Scientist: The nanobody covers an acidic, mostly β-strand surface with a few hydrophobic side chains, on an Hsp20/alpha crystallin family protein from Haloarculaceae.

The target is: MTTHHPQHEVELYREDDTYVVVAELPEAEREAIDVDWTEGHLNIAAEVNTDDRRRVVTRRLSFPKEIDPDGITATYEDDVLEVTLPIIGEGRPQALRIDVE

The starting nanobody is: QVQLVESGGGSVQAGGSLRLSCAASGNKRSRRLMGWFRQAPGKEREGVAALFSLGGSTYYADSVKGRFTVSLDNAKNTVYLQMNSLKPEDTALYYCAAAAYGLRRDLSNPDSYKYWGQGTQVTVSA

Colleague: The structures are modeled, so every binding effect is a prediction rather than a measurement. Numbering is sequential along each chain, not by antibody convention. All mutations are in the binder, and each variant is compared with the baseline, the best design so far.

Scientist: What does Arg29→Thr/Arg104→Asn/Arg105→Trp/Lys114→Arg do? Arg29, Arg104 and Lys114 form salt bridges with target Glu82, Glu9 and Asp78, respectively, and Arg105 grazes that aspartate.

Colleague: It is predicted to weaken binding, and no reliable pose emerges. Losing positive charge probably hurts against this acidic surface.

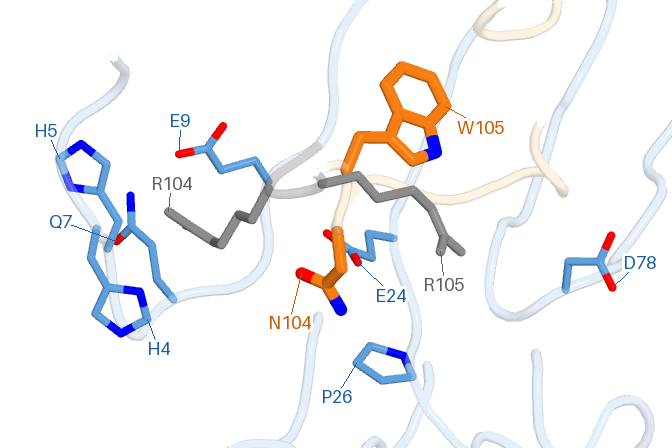
Arg104→Asn/Arg105→Trp overlaid on the baseline pose, with old side chains gray, new ones orange, and target residues, including Glu9 and Asp78, blue. Only one of the repeated predictions is pictured each time, with dashes for its possible hydrogen bonds; only those that persist from model to model count as bonds in the text.

Scientist: And Arg32→Glu/Phe52→Ile/Arg104→Pro? Arg32 pairs with target Glu15 and Glu82, Phe52 rests on target Tyr13, and Arg104 pairs with target Glu9.

Colleague: Predicted binding is reduced, with the placement uncertain. Glu32 may repel the acids that arginine attracts.

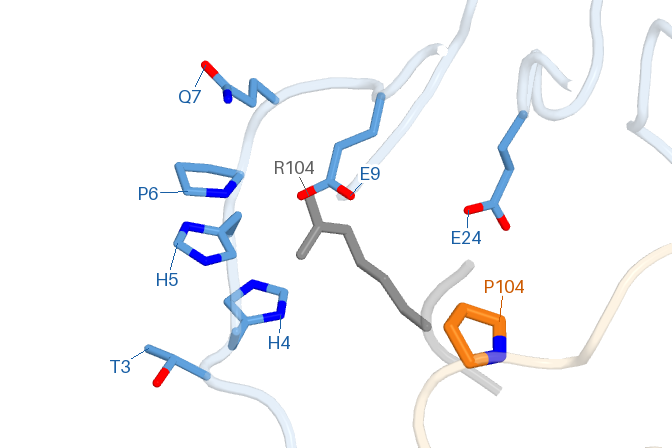
Arg104→Pro overlaid near target Glu9 and Glu24.

Scientist: What about Phe52→Leu/Leu54→Ser/Leu103→Pro? Phe52 and Leu54 touch target Tyr13, while Leu103's backbone hydrogen-bonds to target Glu24.

Colleague: Predicted binding is weaker. There is no dependable pose, but serine offers less hydrophobic surface, and proline might disrupt that backbone bond.

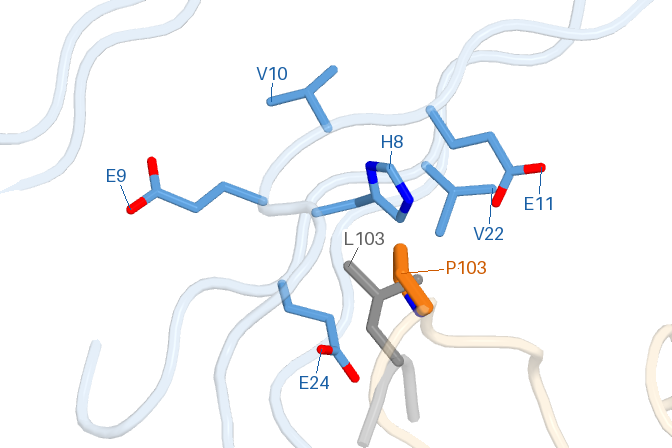
Leu103→Pro near target Glu9, Glu11 and Glu24.

Scientist: And Ser30→Thr/Tyr101→His/Leu103→Phe? Ser30 hydrogen-bonds to target Glu77, Tyr101 skims target Tyr13, Val22 and Val80, and Leu103 lies against target Glu9, Glu11 and Glu24.

Colleague: This is predicted to strengthen binding and becomes the baseline. His101 and Phe103 both pack against target Val22, and Thr30 against target Glu77. Binder Tyr115 gains a hydrogen bond to target Asp78, though Arg29 loses its salt bridge. Fuller hydrophobic coverage may explain the gain.

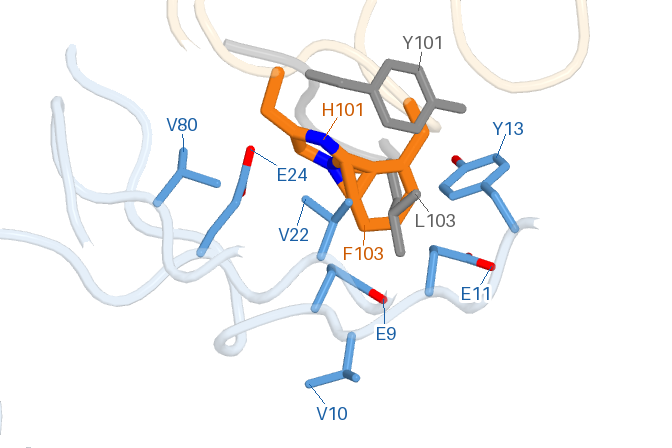
Leu103→Phe/Tyr101→His near target Glu11, Val22 and Val80, with the old binder overlaid on the new pose.

Scientist: How does Lys28→Asn/Leu54→Trp/Asp111→Ser fare? Lys28 brushes target Glu15, Leu54 touches target Tyr13, Glu15 and Val20, and Asp111 has no regular partner.

Colleague: Predicted binding is much weaker, with no clear docking. Tryptophan may be too bulky there.

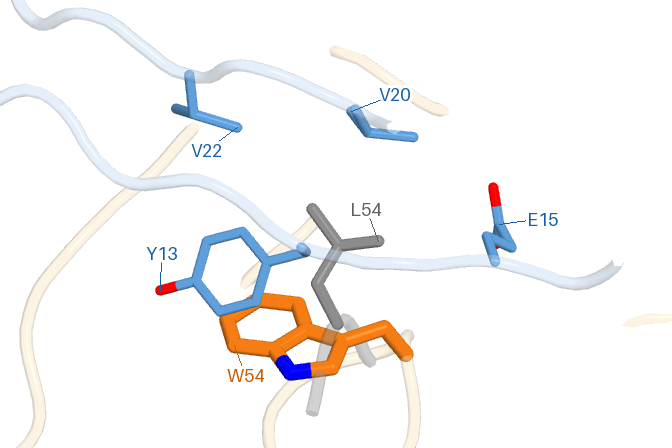
Leu54→Trp overlaid near target Tyr13, Glu15 and Val20.

Scientist: And Thr30→Ser/Phe52→Val/Ala100→Val/Arg105→Gln? In order, the old residues contact target Glu77, Tyr13, Val80 and, through a salt bridge, Glu24.

Colleague: Predicted binding is greatly improved, and all four carry forward. Val100 covers target Glu77 and Val80, and Ser30 hydrogen-bonds to that glutamate. Binder Arg29 regains its salt bridge and hydrogen-bonds to target Thr73. These gains apparently outweigh losing the contacts at 52 and 105 and Tyr115's bond to target Asp78.

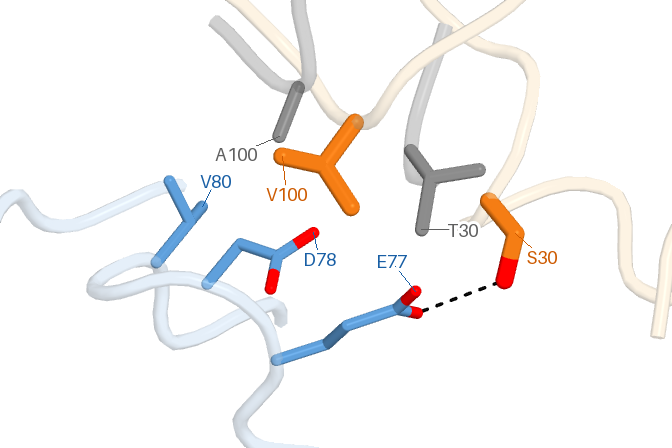
Ala100→Val/Thr30→Ser near target Glu77, Asp78 and Val80.

Scientist: What of Arg29→Lys/Leu54→Ile/Gly55→Leu/Val100→His? Arg29 bonds to target Thr73, Thr75, Thr84 and Glu82. Leu54 and, faintly, Gly55 touch target Tyr13, while Val100 meets target Val80.

Colleague: It is predicted to destabilize the complex severely, leaving no trustworthy pose. Larger residues at 55 and 100 could crowd the interface.

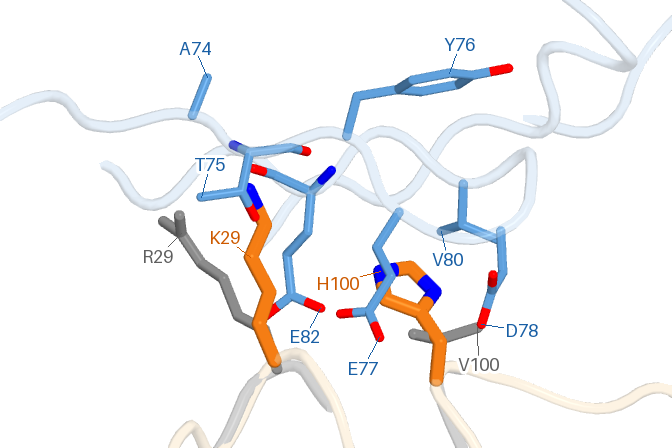
Arg29→Lys/Val100→His overlaid near target Thr75, Val80 and Glu82.

Scientist: And Arg32→Trp/Phe103→Asn/Tyr115→Trp? Arg32 bridges target Glu15 and Glu82, Phe103 covers the patch around target Val22, and Tyr115 now hydrogen-bonds to target Glu77.

Colleague: Predicted binding is sharply reduced, and the arrangement is unresolved. Removing salt bridges and aromatic packing together is a plausible cause.

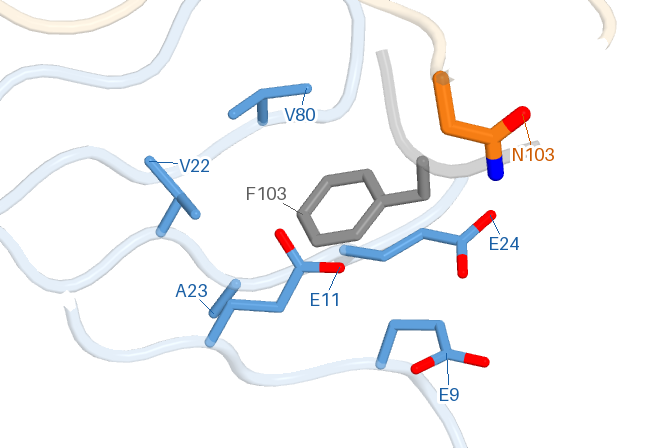
Phe103→Asn overlaid near target Glu11, Val22 and Ala23.

Scientist: What happens with Ser30→Gly/Arg32→Tyr/His101→Gln/Arg104→Trp? Each old residue bonds to target glutamates, including His101 to Glu11 and Arg104 to Glu9.

Colleague: Predicted binding is far weaker, without a settled pose. Those acids probably lose needed partners.

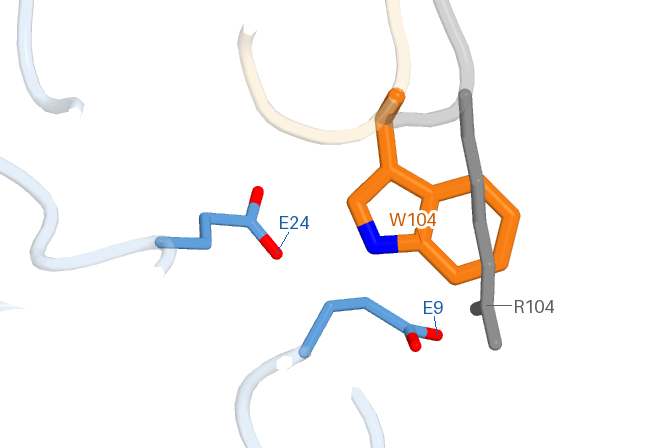
Arg104→Trp overlaid near target Glu9 and Glu24.

Scientist: And Arg32→Glu/Leu54→Ile/Val100→Asn/Phe103→Glu? Arg32 pairs with target Glu15 and Glu82, and the others touch target Val20, Val80 and Val22, respectively.

Colleague: This is predicted to weaken binding greatly. The contacts cannot be assigned, but adding acids and removing hydrophobic packing likely suits this surface poorly.

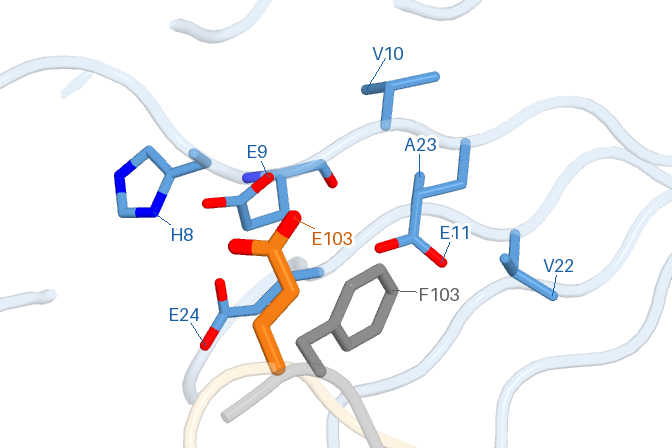
Phe103→Glu overlaid near target Glu9, Glu11 and Glu24.

Scientist: How about Arg29→Glu/Gln105→Arg/Asn109→Asp? Only Arg29 has steady contacts, including the target's threonines and Glu82.

Colleague: Predicted binding is reduced. Glu29 lies against target Thr75 and Glu82 without arginine's bonds, Arg105 just grazes target Asp78, and Asp109 stays free. Binder Phe103 loses target Val80. Lost contacts and repulsion from target Glu82 may contribute.

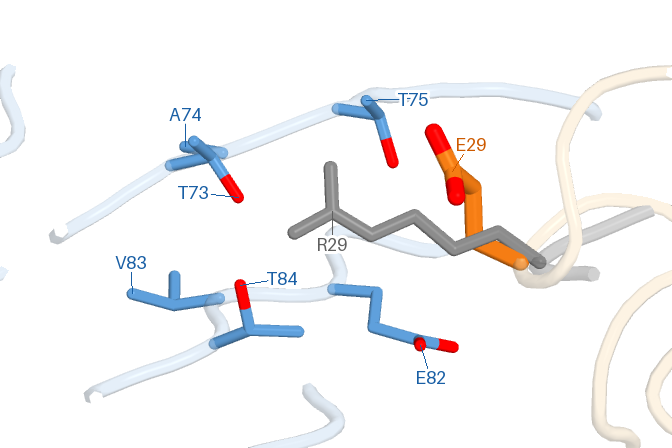
Arg29→Glu near target Thr75, Glu82 and Thr84.

Scientist: And His101→Leu/Phe103→Leu/Arg104→Leu? His101 bonds to target Glu11, Phe103 covers target Val22, and Arg104 pairs with target Glu9.

Colleague: It is predicted to destabilize the complex strongly, and no convincing pose remains. Leucines presumably replace neither the polar bonds nor the broad ring.

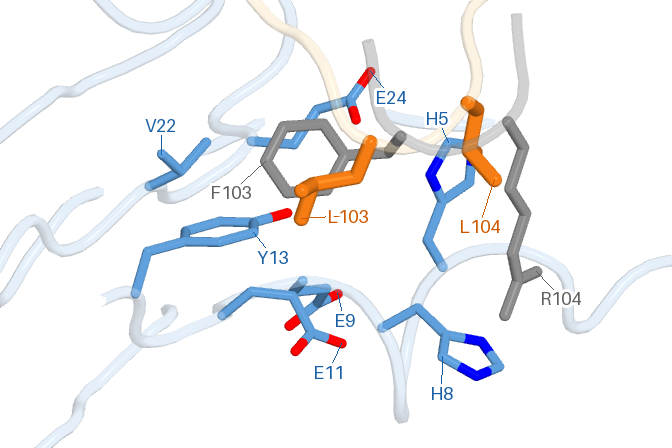
Phe103→Leu/Arg104→Leu near target Glu9, Val22 and Glu24.

Scientist: What about Arg29→Glu/Gly102→Pro/Asn109→Asp? Arg29 has its network around target Glu82, and the other two lack steady contacts.

Colleague: Predicted binding is stronger, making this the baseline. Glu29 rests on target Thr75 and Glu82, while binder Arg104 shifts from target Glu9 to Glu24. Pro102 and Asp109 make no lasting contact, so contacts explain little. Proline may stiffen CDR3, but the earlier Glu29 variant also differs at 105, so its effect isn't isolated.

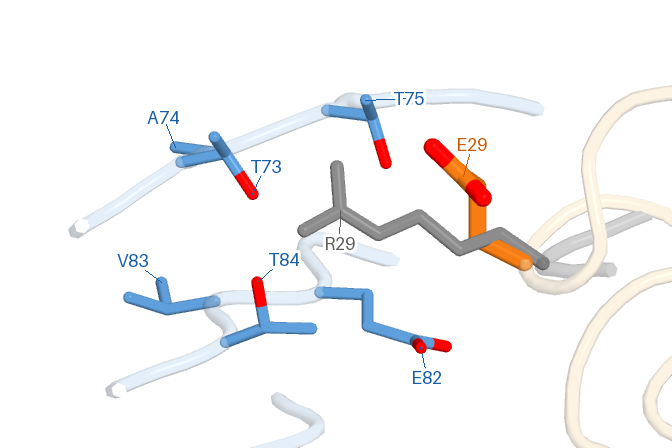
Arg29→Glu beside target Thr73, Thr75 and Glu82.

Scientist: And Glu29→Arg/Leu54→Phe/Phe103→Leu/Arg104→Ile? Their current partners include target Thr75, Tyr13, Val22 and Glu24, respectively.

Colleague: Predicted binding is much reduced, with the pose in doubt. Since earlier baselines carry Arg29, the other changes are likelier causes.

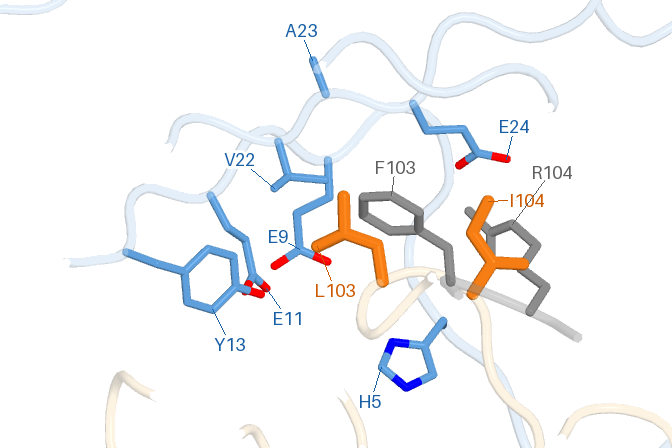
Phe103→Leu/Arg104→Ile near target Val22, Ala23 and Glu24.

Scientist: What does Glu29→Leu/Ser30→Gly/Val100→Ile/His101→Asn do? Glu29 and Val100 touch target Thr75 and Val80, while Ser30 and His101 hydrogen-bond to target Glu77 and Glu11.

Colleague: It is predicted to weaken binding sharply. The binder has no definite placement, perhaps because those hydrogen bonds are disrupted.

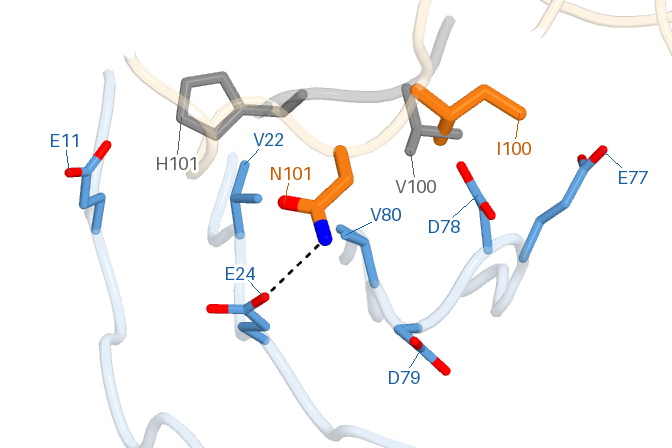
His101→Asn/Val100→Ile near target Glu11, Glu77 and Val80.

Scientist: And Glu29→Val/Ser30→Asp/Phe103→Met/Arg104→Lys? In order, the old residues meet target Thr75, Glu77, Val22 and Glu24.

Colleague: Predicted binding is far weaker, and the docking is unclear. Asp30 may repel target Glu77, and methionine may pack less well than a ring.

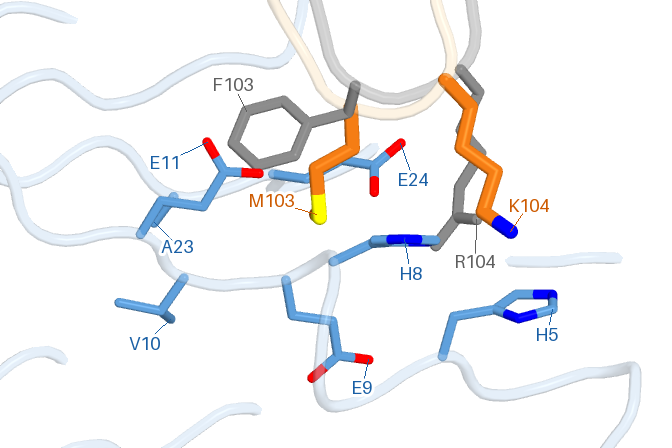
Phe103→Met/Arg104→Lys overlaid near target Glu9, Glu11 and Glu24.

Scientist: How does Glu29→Tyr/Gly55→Trp/Lys114→Arg fare? Glu29 touches target Thr75 and Glu82, Gly55 skims target Tyr13, and Lys114 bridges target Glu77 and Asp78.

Colleague: It is predicted to destabilize the complex greatly, giving no reliable geometry. The large aromatics might not fit.

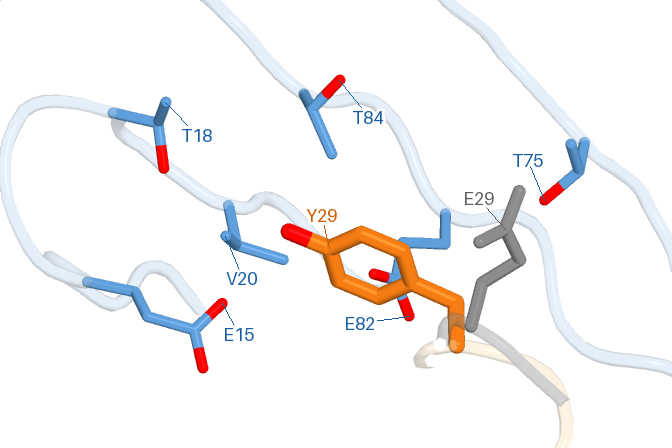
Glu29→Tyr overlaid near target Thr75 and Glu82.

Scientist: And Phe103→Tyr/Arg104→Met/Tyr115→Met? Phe103 covers target Val22, while Arg104 and Tyr115 bond to target Glu24 and Glu77.

Colleague: Predicted binding is heavily reduced, with no credible pose. The methionines probably cannot replace those polar bonds.

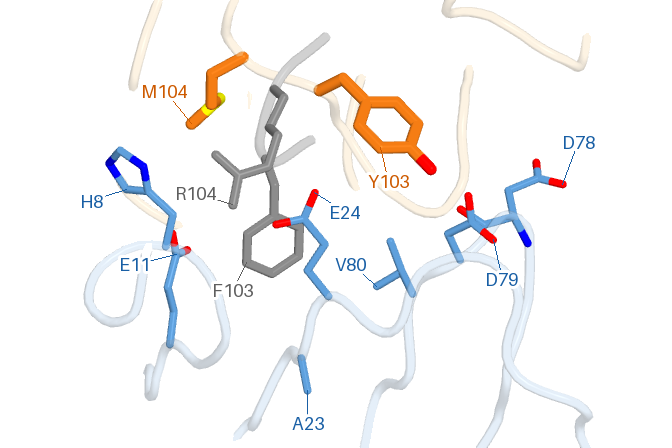
Phe103→Tyr/Arg104→Met overlaid near target Glu11, Ala23 and Glu24.

Scientist: What about Arg32→Tyr/Phe103→Lys/Tyr115→Arg? Arg32 pairs with target Glu15 and Glu82, Phe103 sits on target Val22, and Tyr115 bonds to target Glu77.

Colleague: Predicted binding is much weaker, and the pose is undetermined. Positive charge elsewhere seemingly cannot replace specific salt bridges and packing.

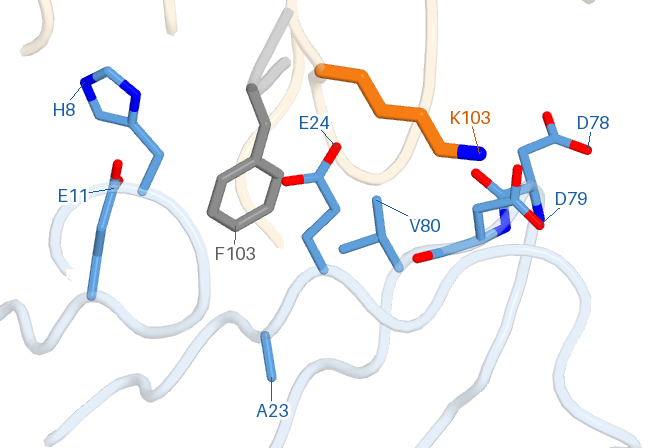
Phe103→Lys overlaid near target Glu11, Glu24 and Val80.

Scientist: Which design comes out best?

Colleague: The one carrying Arg29→Glu/Phe52→Val/Ala100→Val/Tyr101→His/Gly102→Pro/Leu103→Phe/Arg105→Gln/Asn109→Asp, whose predicted binding is far stronger than the starting nanobody's.

Its sequence is: QVQLVESGGGSVQAGGSLRLSCAASGNKESRRLMGWFRQAPGKEREGVAALVSLGGSTYYADSVKGRFTVSLDNAKNTVYLQMNSLKPEDTALYYCAAAVHPFRQDLSDPDSYKYWGQGTQVTVSA

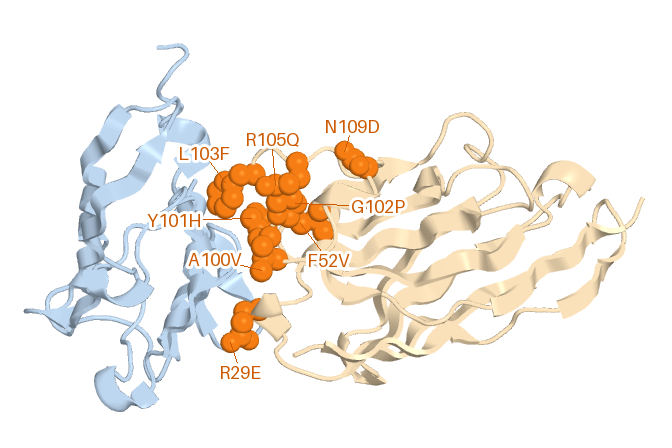
The final complex, with the target pale blue, the binder pale orange and side chains that differ from the start as orange spheres.

Scientist: So what does this target want from a binder?

Colleague: The predictions favor close packing surrounded by partners for the acids. Modest hydrophobic residues suit 54, against target Tyr13 and Val20, and 100, against target Val80. Phe103 spreads over the patch around target Val22, and His101 combines packing with a hydrogen bond to target Glu11.

Around these, they favor positive side chains: Lys28 and Arg32 for target Glu15, Arg32 also for target Glu82, Arg104 for target Glu24, and Lys114 for target Glu77 and Asp78. Ser30 and Tyr115 supply hydrogen bonds to target Glu77. Position 29 accepts arginine or glutamate, depending on context.

They disfavor variants that remove Arg32 or Arg104, replace Phe103, add bulk at 54 or 55, or put acids at 30, 32 or 103. Because the mutations come in groups, each single-position preference remains an inference.